Engineer: The target is the lichenan-specific phosphotransferase enzyme IIB component.

Target sequence: MAKALIICAAGMSSSLMAKKTTEYLQGQGQDITVEAIGATEGNKVIESAAFDLYLISPQTRMYFKQFADLGEKVGRPIVQIPPQAYVPIPTGVAALAKVVTDNL

Starting nanobody, numbered sequentially along the chain: QVQLVESGGGMVQPGGSLRLSCAASGFTISKFMLSWVRRAPGKGPEWVSTIEGDSGSTSYADSVKGRFTISRDNAKNTLYLQMNSLKPEDTALYYCATPDSSYHPGGFHWGQGTQVTVSS

Structure prediction before any mutation:
């Protein structure tokens, strides 16, 4: 089972995108889960290398370079989520799922 | 209670312009990413444009880039979509949407939509 983590502005709404994308991936037969955490935890969670992939939300993209540098040091991919993939409509969920599968 | 109300749709000829409005209540739009989504006849929803929360950064689908402009008036808690150089393929029901926010119980909202029809 592969695990991806969305790093976002805090709140329950990030869990909704993670849940919908997990359901989509598992409905496609992929053993992948997506979780979410607030950007204030970003350095710590990337340094732990506990996830296979880290996804940076559009609202927190100002931290992308910082997180990407950390991901390079710990050998984990850090990817910027495009805005169209961060809308919870079927095409947005599918687009986020593709970002996940393309970068695992 | 979160509510989004779209308006400003109508019939226009190809090449024409319209400005859509989305009045928001129950949350502060400047804190959240807001998007325009459209649904053409017989098709599923299509992302059009997004304005990000605090930064105000904007992004657009390739099909509307250069023709549409997303903006907001934070004092009126209202999102706008200026649509120029309209084409028949822009005909759709247009919704504003509030994806993935800590201020939206249930996570995702959109309104009833406003109809845009581009026809000669």
């Amino acid at each position: 089972m592969a695990k991806a983590l969305i790093i976002c502005a805090a709140g329950m709404s990030s869990s909704l995108m993670a849940k919908k994308t997990t359901e989509y991936l598992q409905g496609q037969g992929q053993d992948i889960t997506v979780e979410a955490i607030g950007a204030t935890e970003g350095n710590k969670v990337i340094e732990s290398a506990a996830f296979d992939l880290y996804l940076i939300s559009p609202q927190t993209r100002m931290y992308f370079k910082q997180f990407a540098d950390l991901g390079e040091k710990v050998g984990r991919p850090i990817v910027q989520i495009p805005p169209q993939a961060y809308v919870p409509i079927p095409t947005g969920v599918a687009a986020l799922a593709k970002v996940v599968t393309d970068n695992l | 209670q979160v509510q989004l109300v779209e308006s400003g749709g109508g019939m226009v000829q190809p090449g024409g312009s319209l400005r859509l409005s989305c009045a928001a209540s129950g949350f502060t739009i400047s804190k959240f990413m807001l998007s325009w989504v459209r649904r053409a006849p017989g098709k599923g929803p299509e992302w059009v444009s997004t304005i990000e929360g605090d930064s105000g950064s904007t992004s657009y689908a390739d099909s509307v880039k250069g023709r549409f402009t997303i903006s907001r008036d934070n004092a009126k808690n209202t999102l706008y979509l200026q649509m120029n150089s309209l084409k028949p393929e822009d005909t759709a029901l247009y919704y504003c949407a509030t994806p993935d926010s800590s201020y939206h119980p249930g996570g995702f909202h959109w309104g009833q939509g406003t109809q845009v029809t581009v026809s000669s």

All structures and effects on binding here are computed predictions, not laboratory measurements.

The first trial pairs T50L in the binder's CDR2 with D100Y in CDR3. What happens?

Analyst: The modelled interaction gets weaker, so the starting design remains the parent, the best so far. There, T50 rests against target P83 and D100 against target S13. The variant cannot be placed reliably, so its contacts are unknown, and neither swap can be blamed alone.

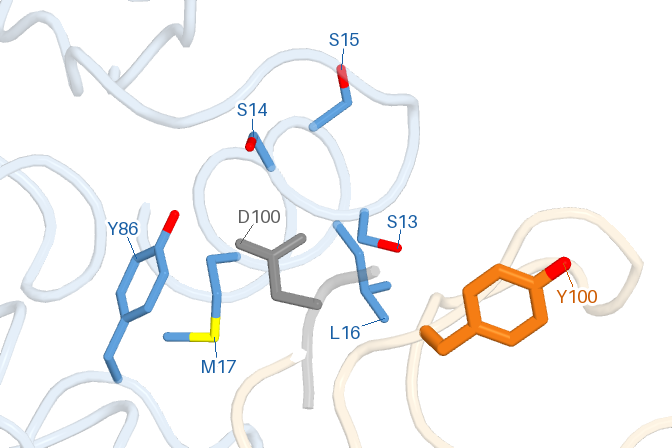
D100Y is laid onto the parent's pose, with the old side chain gray, the new one orange and target residues, including S13, L16 and Y86, blue. Here and below, any dashes link polar atoms that lie close in one sampled model; some don't hold up in repeat predictions, and the text doesn't count them.

Engineer: What about K31G, in CDR1?

Analyst: The modelled interaction becomes much stronger, and this is the new parent. K31 only grazed target Q59, and glycine has no lasting contact. Elsewhere, binder P99 meets target Q59, while F108 and the backbone of D100 engage target S13, though binder S57 loses its hydrogen bond to target R61. Removing the long lysine, or freeing the backbone, may let neighbouring loops settle closer.

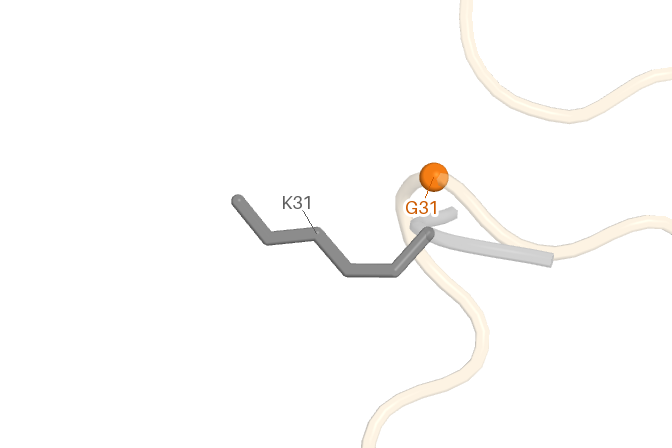
K31G is shown with the old binder laid onto the new pose and no target residue near enough to draw.

Engineer: How does E52Q in CDR2 fare together with D100W?

Analyst: That pair weakens the modelled interaction and is dropped. Neutral Q52 touches target P58 and R61 but cannot keep glutamate's salt bridge to R61. D100 lay against target G11 and M12 and hydrogen-bonded to M12 and S13, whereas tryptophan merely brushes S13. Either change could be responsible, and a new hydrogen bond from binder S55 to target R61 evidently does not compensate.

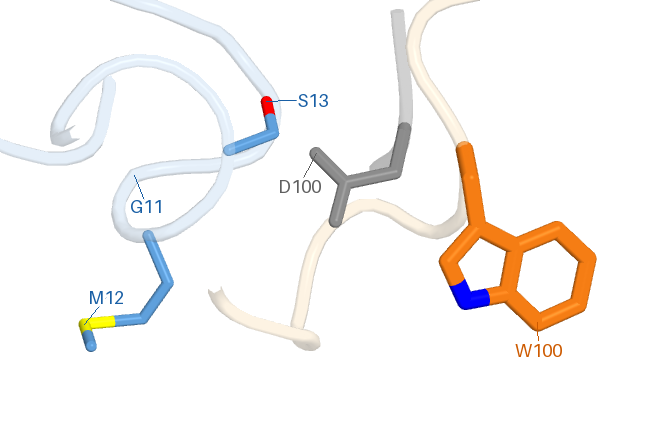
D100W is shown beside target G11, M12 and S13.

Engineer: And S101L with F108Y, both in CDR3?

Analyst: The modelled interaction is weaker, so the parent stays. F108 nestled among target S13, L16, M17, Y86 and P88. The pose now shifts, putting Y108 against target K20, P88, I89 and P90. Binder residue 101 trades faint contact with target A9 to G11 for a backbone hydrogen bond with L16, and binder T50 leaves target P83. Tyrosine's hydroxyl may suit the largely nonpolar patch poorly, but the leucine could also drive the move.

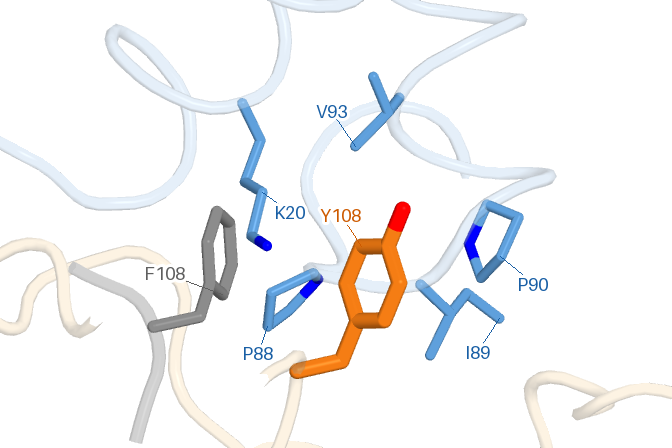
F108Y is shown near target K20, P88, I89 and P90, with the old binder laid onto the new pose.

Engineer: What does D100S do by itself?

Analyst: It strengthens the modelled interaction and joins K31G in the parent. Serine only skims target A10 to S13, giving up aspartate's hydrogen bonds to M12 and S13, and binder W110 loses contact with target V87. The contacts do not explain the gain. One possibility is that stripping water from a charged aspartate costs more here than its hydrogen bonds repay.

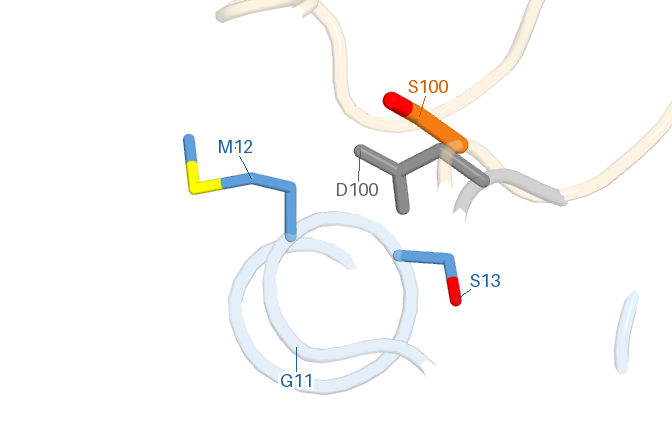
D100S appears next to target G11, M12 and S13.

Engineer: Next come S100T and F108H together. What is the result?

Analyst: A much weaker modelled interaction, and neither swap is kept. No dependable pose emerges to compare with the parent, where S100 lightly meets the target's A10 to S13 stretch and F108 lies among L16, M17, Y86 and P88. Histidine is more polar than phenylalanine, and threonine adds a branch beside the backbone. Either might disturb the fit.

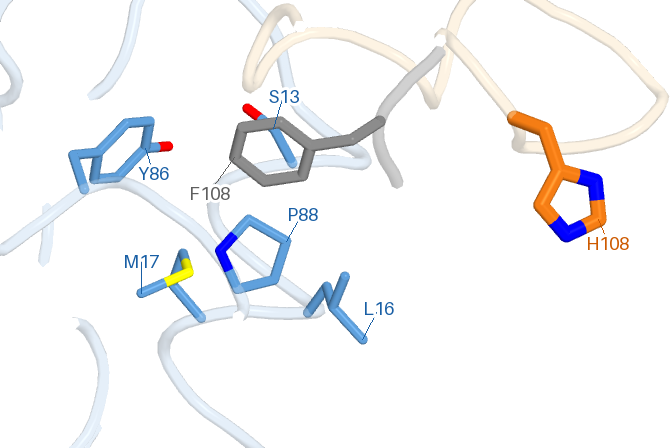
F108H is laid onto the parent's pose among target S13, L16, M17, Y86 and P88.

Engineer: How about S55D in CDR2 with S102G in CDR3?

Analyst: The modelled interaction gets stronger, and both are carried forward. S55 had no stable partner, but aspartate forms a salt bridge with target R61. Binder D54 now pairs with that arginine too, and E52 lies against it. S102 only grazed target M12, whereas G102 makes a backbone-to-backbone hydrogen bond with it. Charge pairing and a more flexible CDR3 are both plausible causes, which this trial cannot separate.

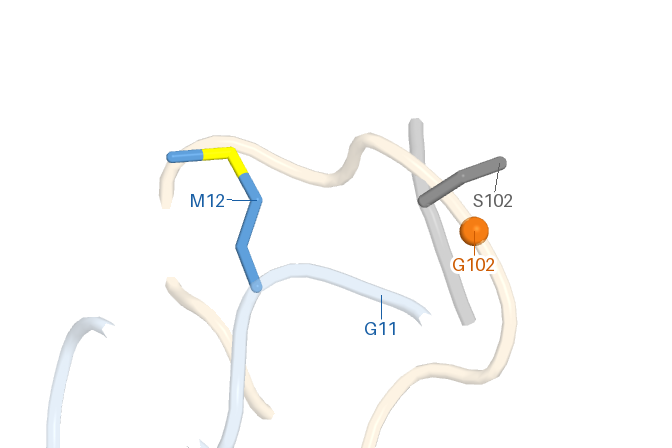
S102G is shown with target G11 and M12.

Engineer: What follows from T50M alone?

Analyst: The modelled interaction weakens sharply, so the parent keeps threonine. T50 sits against target P83, while the methionine variant has no trustworthy placement. Because this swap stands alone, position 50 is clearly sensitive, perhaps because there is too little room beside the proline for a longer side chain.

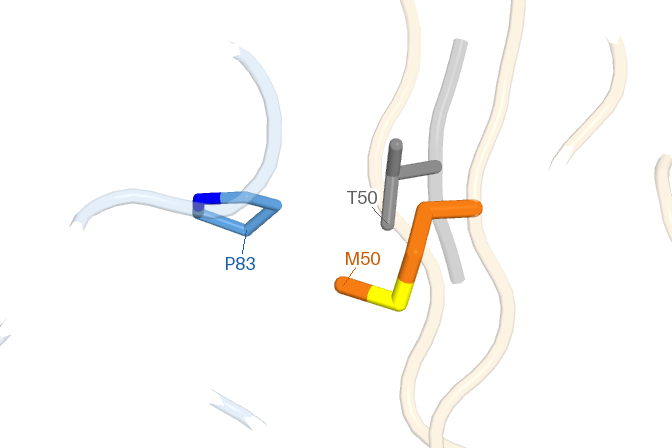
T50M is shown beside target P83.

Engineer: And F108A?

Analyst: The modelled interaction is far weaker, and the swap is discarded. The phenylalanine ring spans target S13, L16 and M17 on a helix and Y86, V87 and P88 on a loop. With alanine, the binder's position becomes uncertain. A methyl group presumably cannot fill that hydrophobic space, which suggests the ring is an anchor.

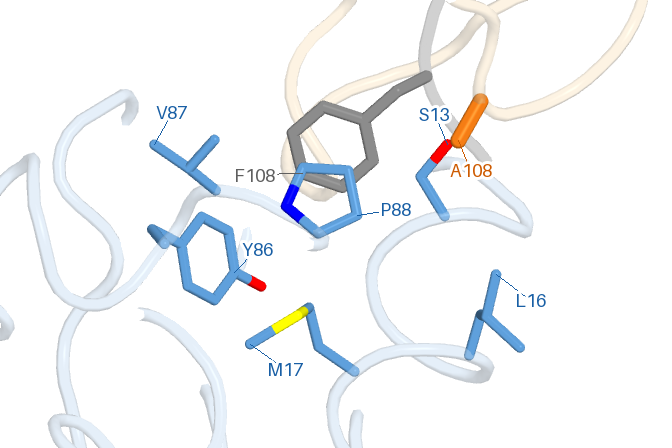
F108A is shown amid target S13, L16, M17, Y86, V87 and P88.

Engineer: What does D55E change?

Analyst: The modelled interaction is essentially unchanged, and the parent retains D55. Glutamate preserves the salt bridge to target R61, although binder D54 loses its own contact and salt bridge there. Either acid seems to serve at position 55, with no evident benefit from the extra reach.

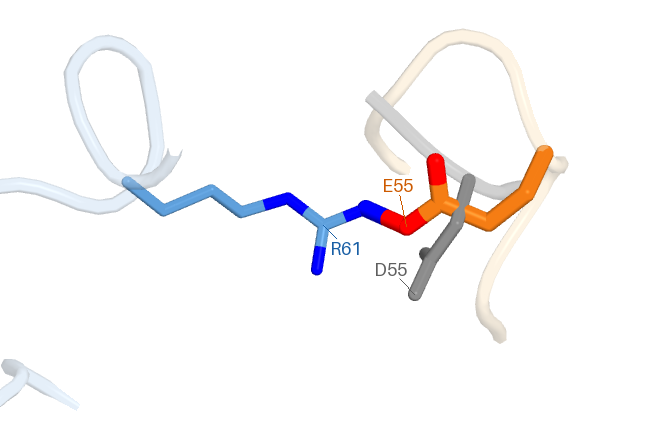
D55E appears alongside target R61.

Engineer: The next trial combines L34M in CDR1 with E52M. How does it turn out?

Analyst: The modelled interaction strengthens, making this the parent. Residue 34 has no persistent target contact before or after. M52 gives up glutamate's salt bridge to target R61 but lies against P58, R61 and P83. A flexible nonpolar chain may suit the prolines and the arginine's carbon stem, while binder D54 and D55 still supply negative charge. An indirect contribution from L34M remains possible.

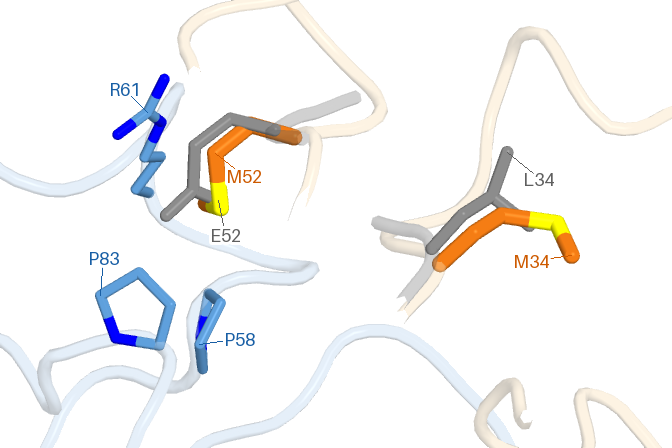
E52M and L34M are shown with target P58, R61 and P83.

Engineer: What about M52W, along with Y103I in CDR3?

Analyst: Together they make the modelled interaction much weaker, and the parent stands. Tryptophan keeps methionine's partners and even hydrogen-bonds to the backbone of target P58. However, isoleucine loses Y103's contact with target M12, binder M33 parts from target P83 and Y86, and binder D54 no longer rests on target R61. The bulky indole may displace its neighbours, though its effect is not isolated.

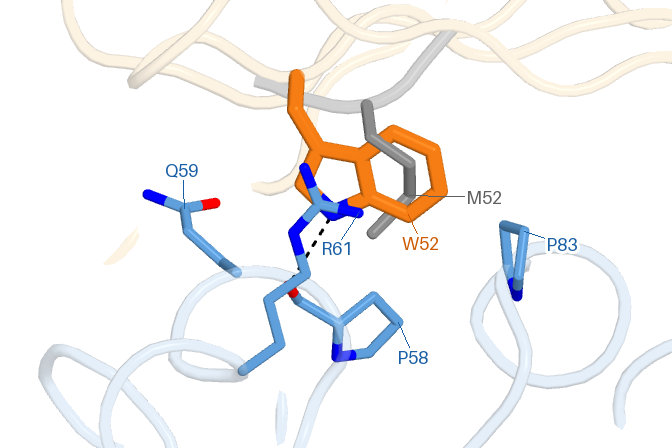
M52W is shown among target P58, Q59, R61 and P83.

Engineer: How does G107H, in CDR3, fare?

Analyst: The modelled interaction loses a great deal of strength, so glycine stays. G107 lightly touches target M12, S13 and L16, while histidine brushes only S13. Farther away, binder M33 loses its backbone hydrogen bond to target Q59, and binder M52 leaves target P83. The loop may need glycine's small size or backbone freedom right beside F108.

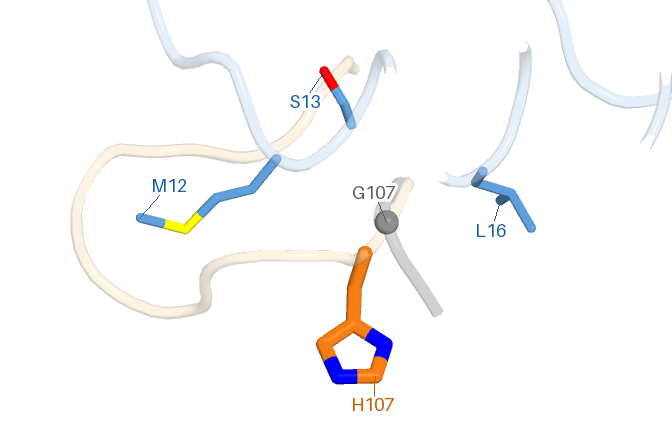
G107H is shown near target M12, S13 and L16.

Engineer: What happens when S100D restores the aspartate in this parent?

Analyst: The modelled interaction gets weaker, and serine is retained. Where serine made only glancing contact, aspartate again lies against target G11 and M12 and hydrogen-bonds to M12 and S13. Meanwhile, binder M33 loses its hydrogen bond to target Q59 and its contact with Y86. Serine is thus favored in both backgrounds, suggesting that aspartate's local bonds carry a cost in desolvation or in fit elsewhere.

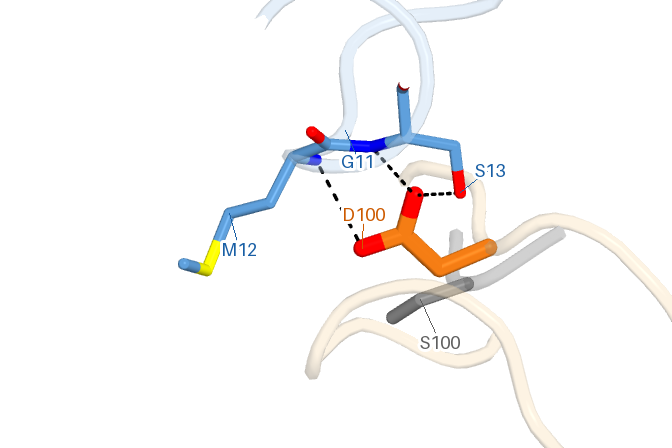
S100D is shown against target G11, M12 and S13.

Engineer: And Y103R?

Analyst: The modelled interaction holds about level, so the parent keeps tyrosine. Y103 leans on target M12, which arginine hardly reaches. That contact appears dispensable, so its loss alone seems unlikely to explain the earlier result for M52W with Y103I.

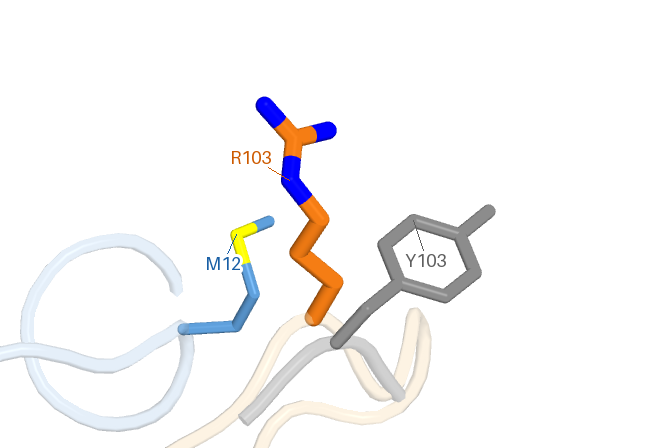
Y103R appears beside target M12.

Engineer: What does G102D do?

Analyst: It makes no appreciable difference to the modelled interaction and is not adopted. In this parent G102 only skims target G11 and M12, while D102 forms a backbone-to-backbone hydrogen bond with M12. That bond therefore does not require glycine, and gaining it brings no evident net benefit.

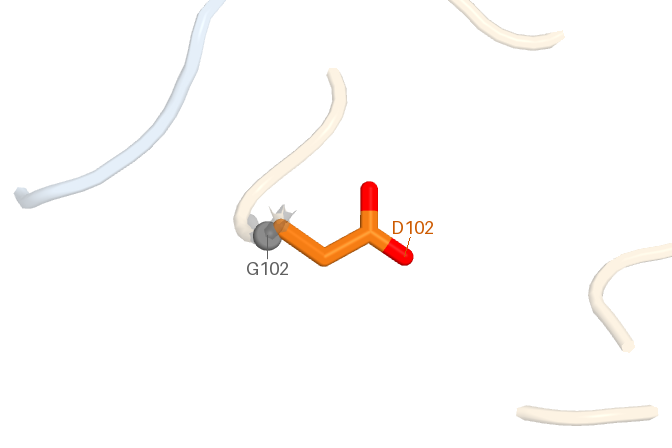
G102D is shown with no target residue close enough to draw.

Engineer: How about T50I?

Analyst: The modelled interaction comes out far weaker, and threonine remains. Isoleucine still touches target P83, but binder M33 loses its hydrogen bond to target Q59, and binder D54 and P99 no longer rest against target R61 and Y86, respectively. Leucine, methionine and isoleucine are all larger than threonine and lack its hydroxyl, so either size or polarity could matter here.

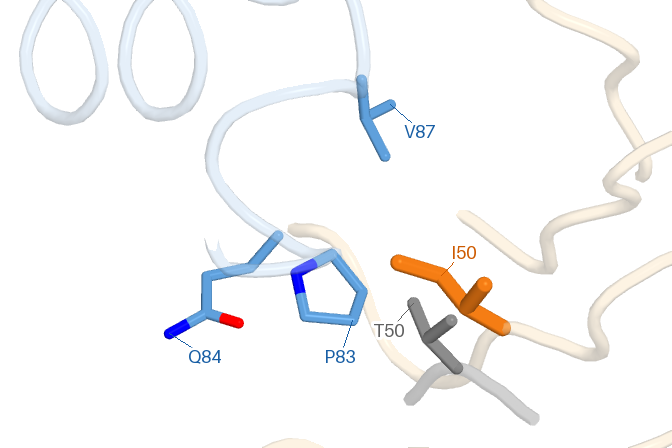
T50I is shown with target P83, Q84 and V87.

Engineer: Which design is best overall?

Analyst: The one carrying K31G, L34M, E52M, S55D, D100S and S102G. Its modelled interaction is much stronger than the starting design's, and its interface is predicted with confidence.

Final sequence: QVQLVESGGGMVQPGGSLRLSCAASGFTISGFMMSWVRRAPGKGPEWVSTIMGDDGSTSYADSVKGRFTISRDNAKNTLYLQMNSLKPEDTALYYCATPSSGYHPGGFHWGQGTQVTVSS

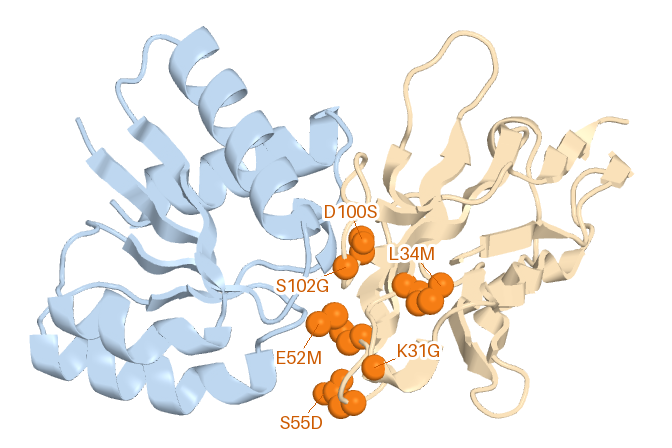
The whole final complex is shown with the target pale blue, the binder pale orange and the side chains that differ from the start as orange spheres.

Engineer: So what does this target want from a binder?

Analyst: The predictions favor phenylalanine at binder position 108, set among target S13, L16, M17, Y86 and P88, and threonine at 50 against target P83. Around target R61 they favor an acidic CDR2, with D54 beside either acid at 55, and methionine at 52, though the gains involving 52 and 55 each came in a paired trial.

Binder M33 meets target P58, Q59, P83 and Y86. In the framework, V37, P45 and W110 cover target I89, and W47 meets target Q84. These contacts are largely made by nonpolar side chains, but no alternatives were tried.

The predictions also favor small residues at certain loop positions: glycine at 31 and 107, and serine rather than aspartate at 100. Positions 102 and 103 look more tolerant. They argue against larger hydrophobic residues at 50, removing the ring at 108, adding bulk at 107, and gaining a local hydrogen bond at the expense of the surrounding fit.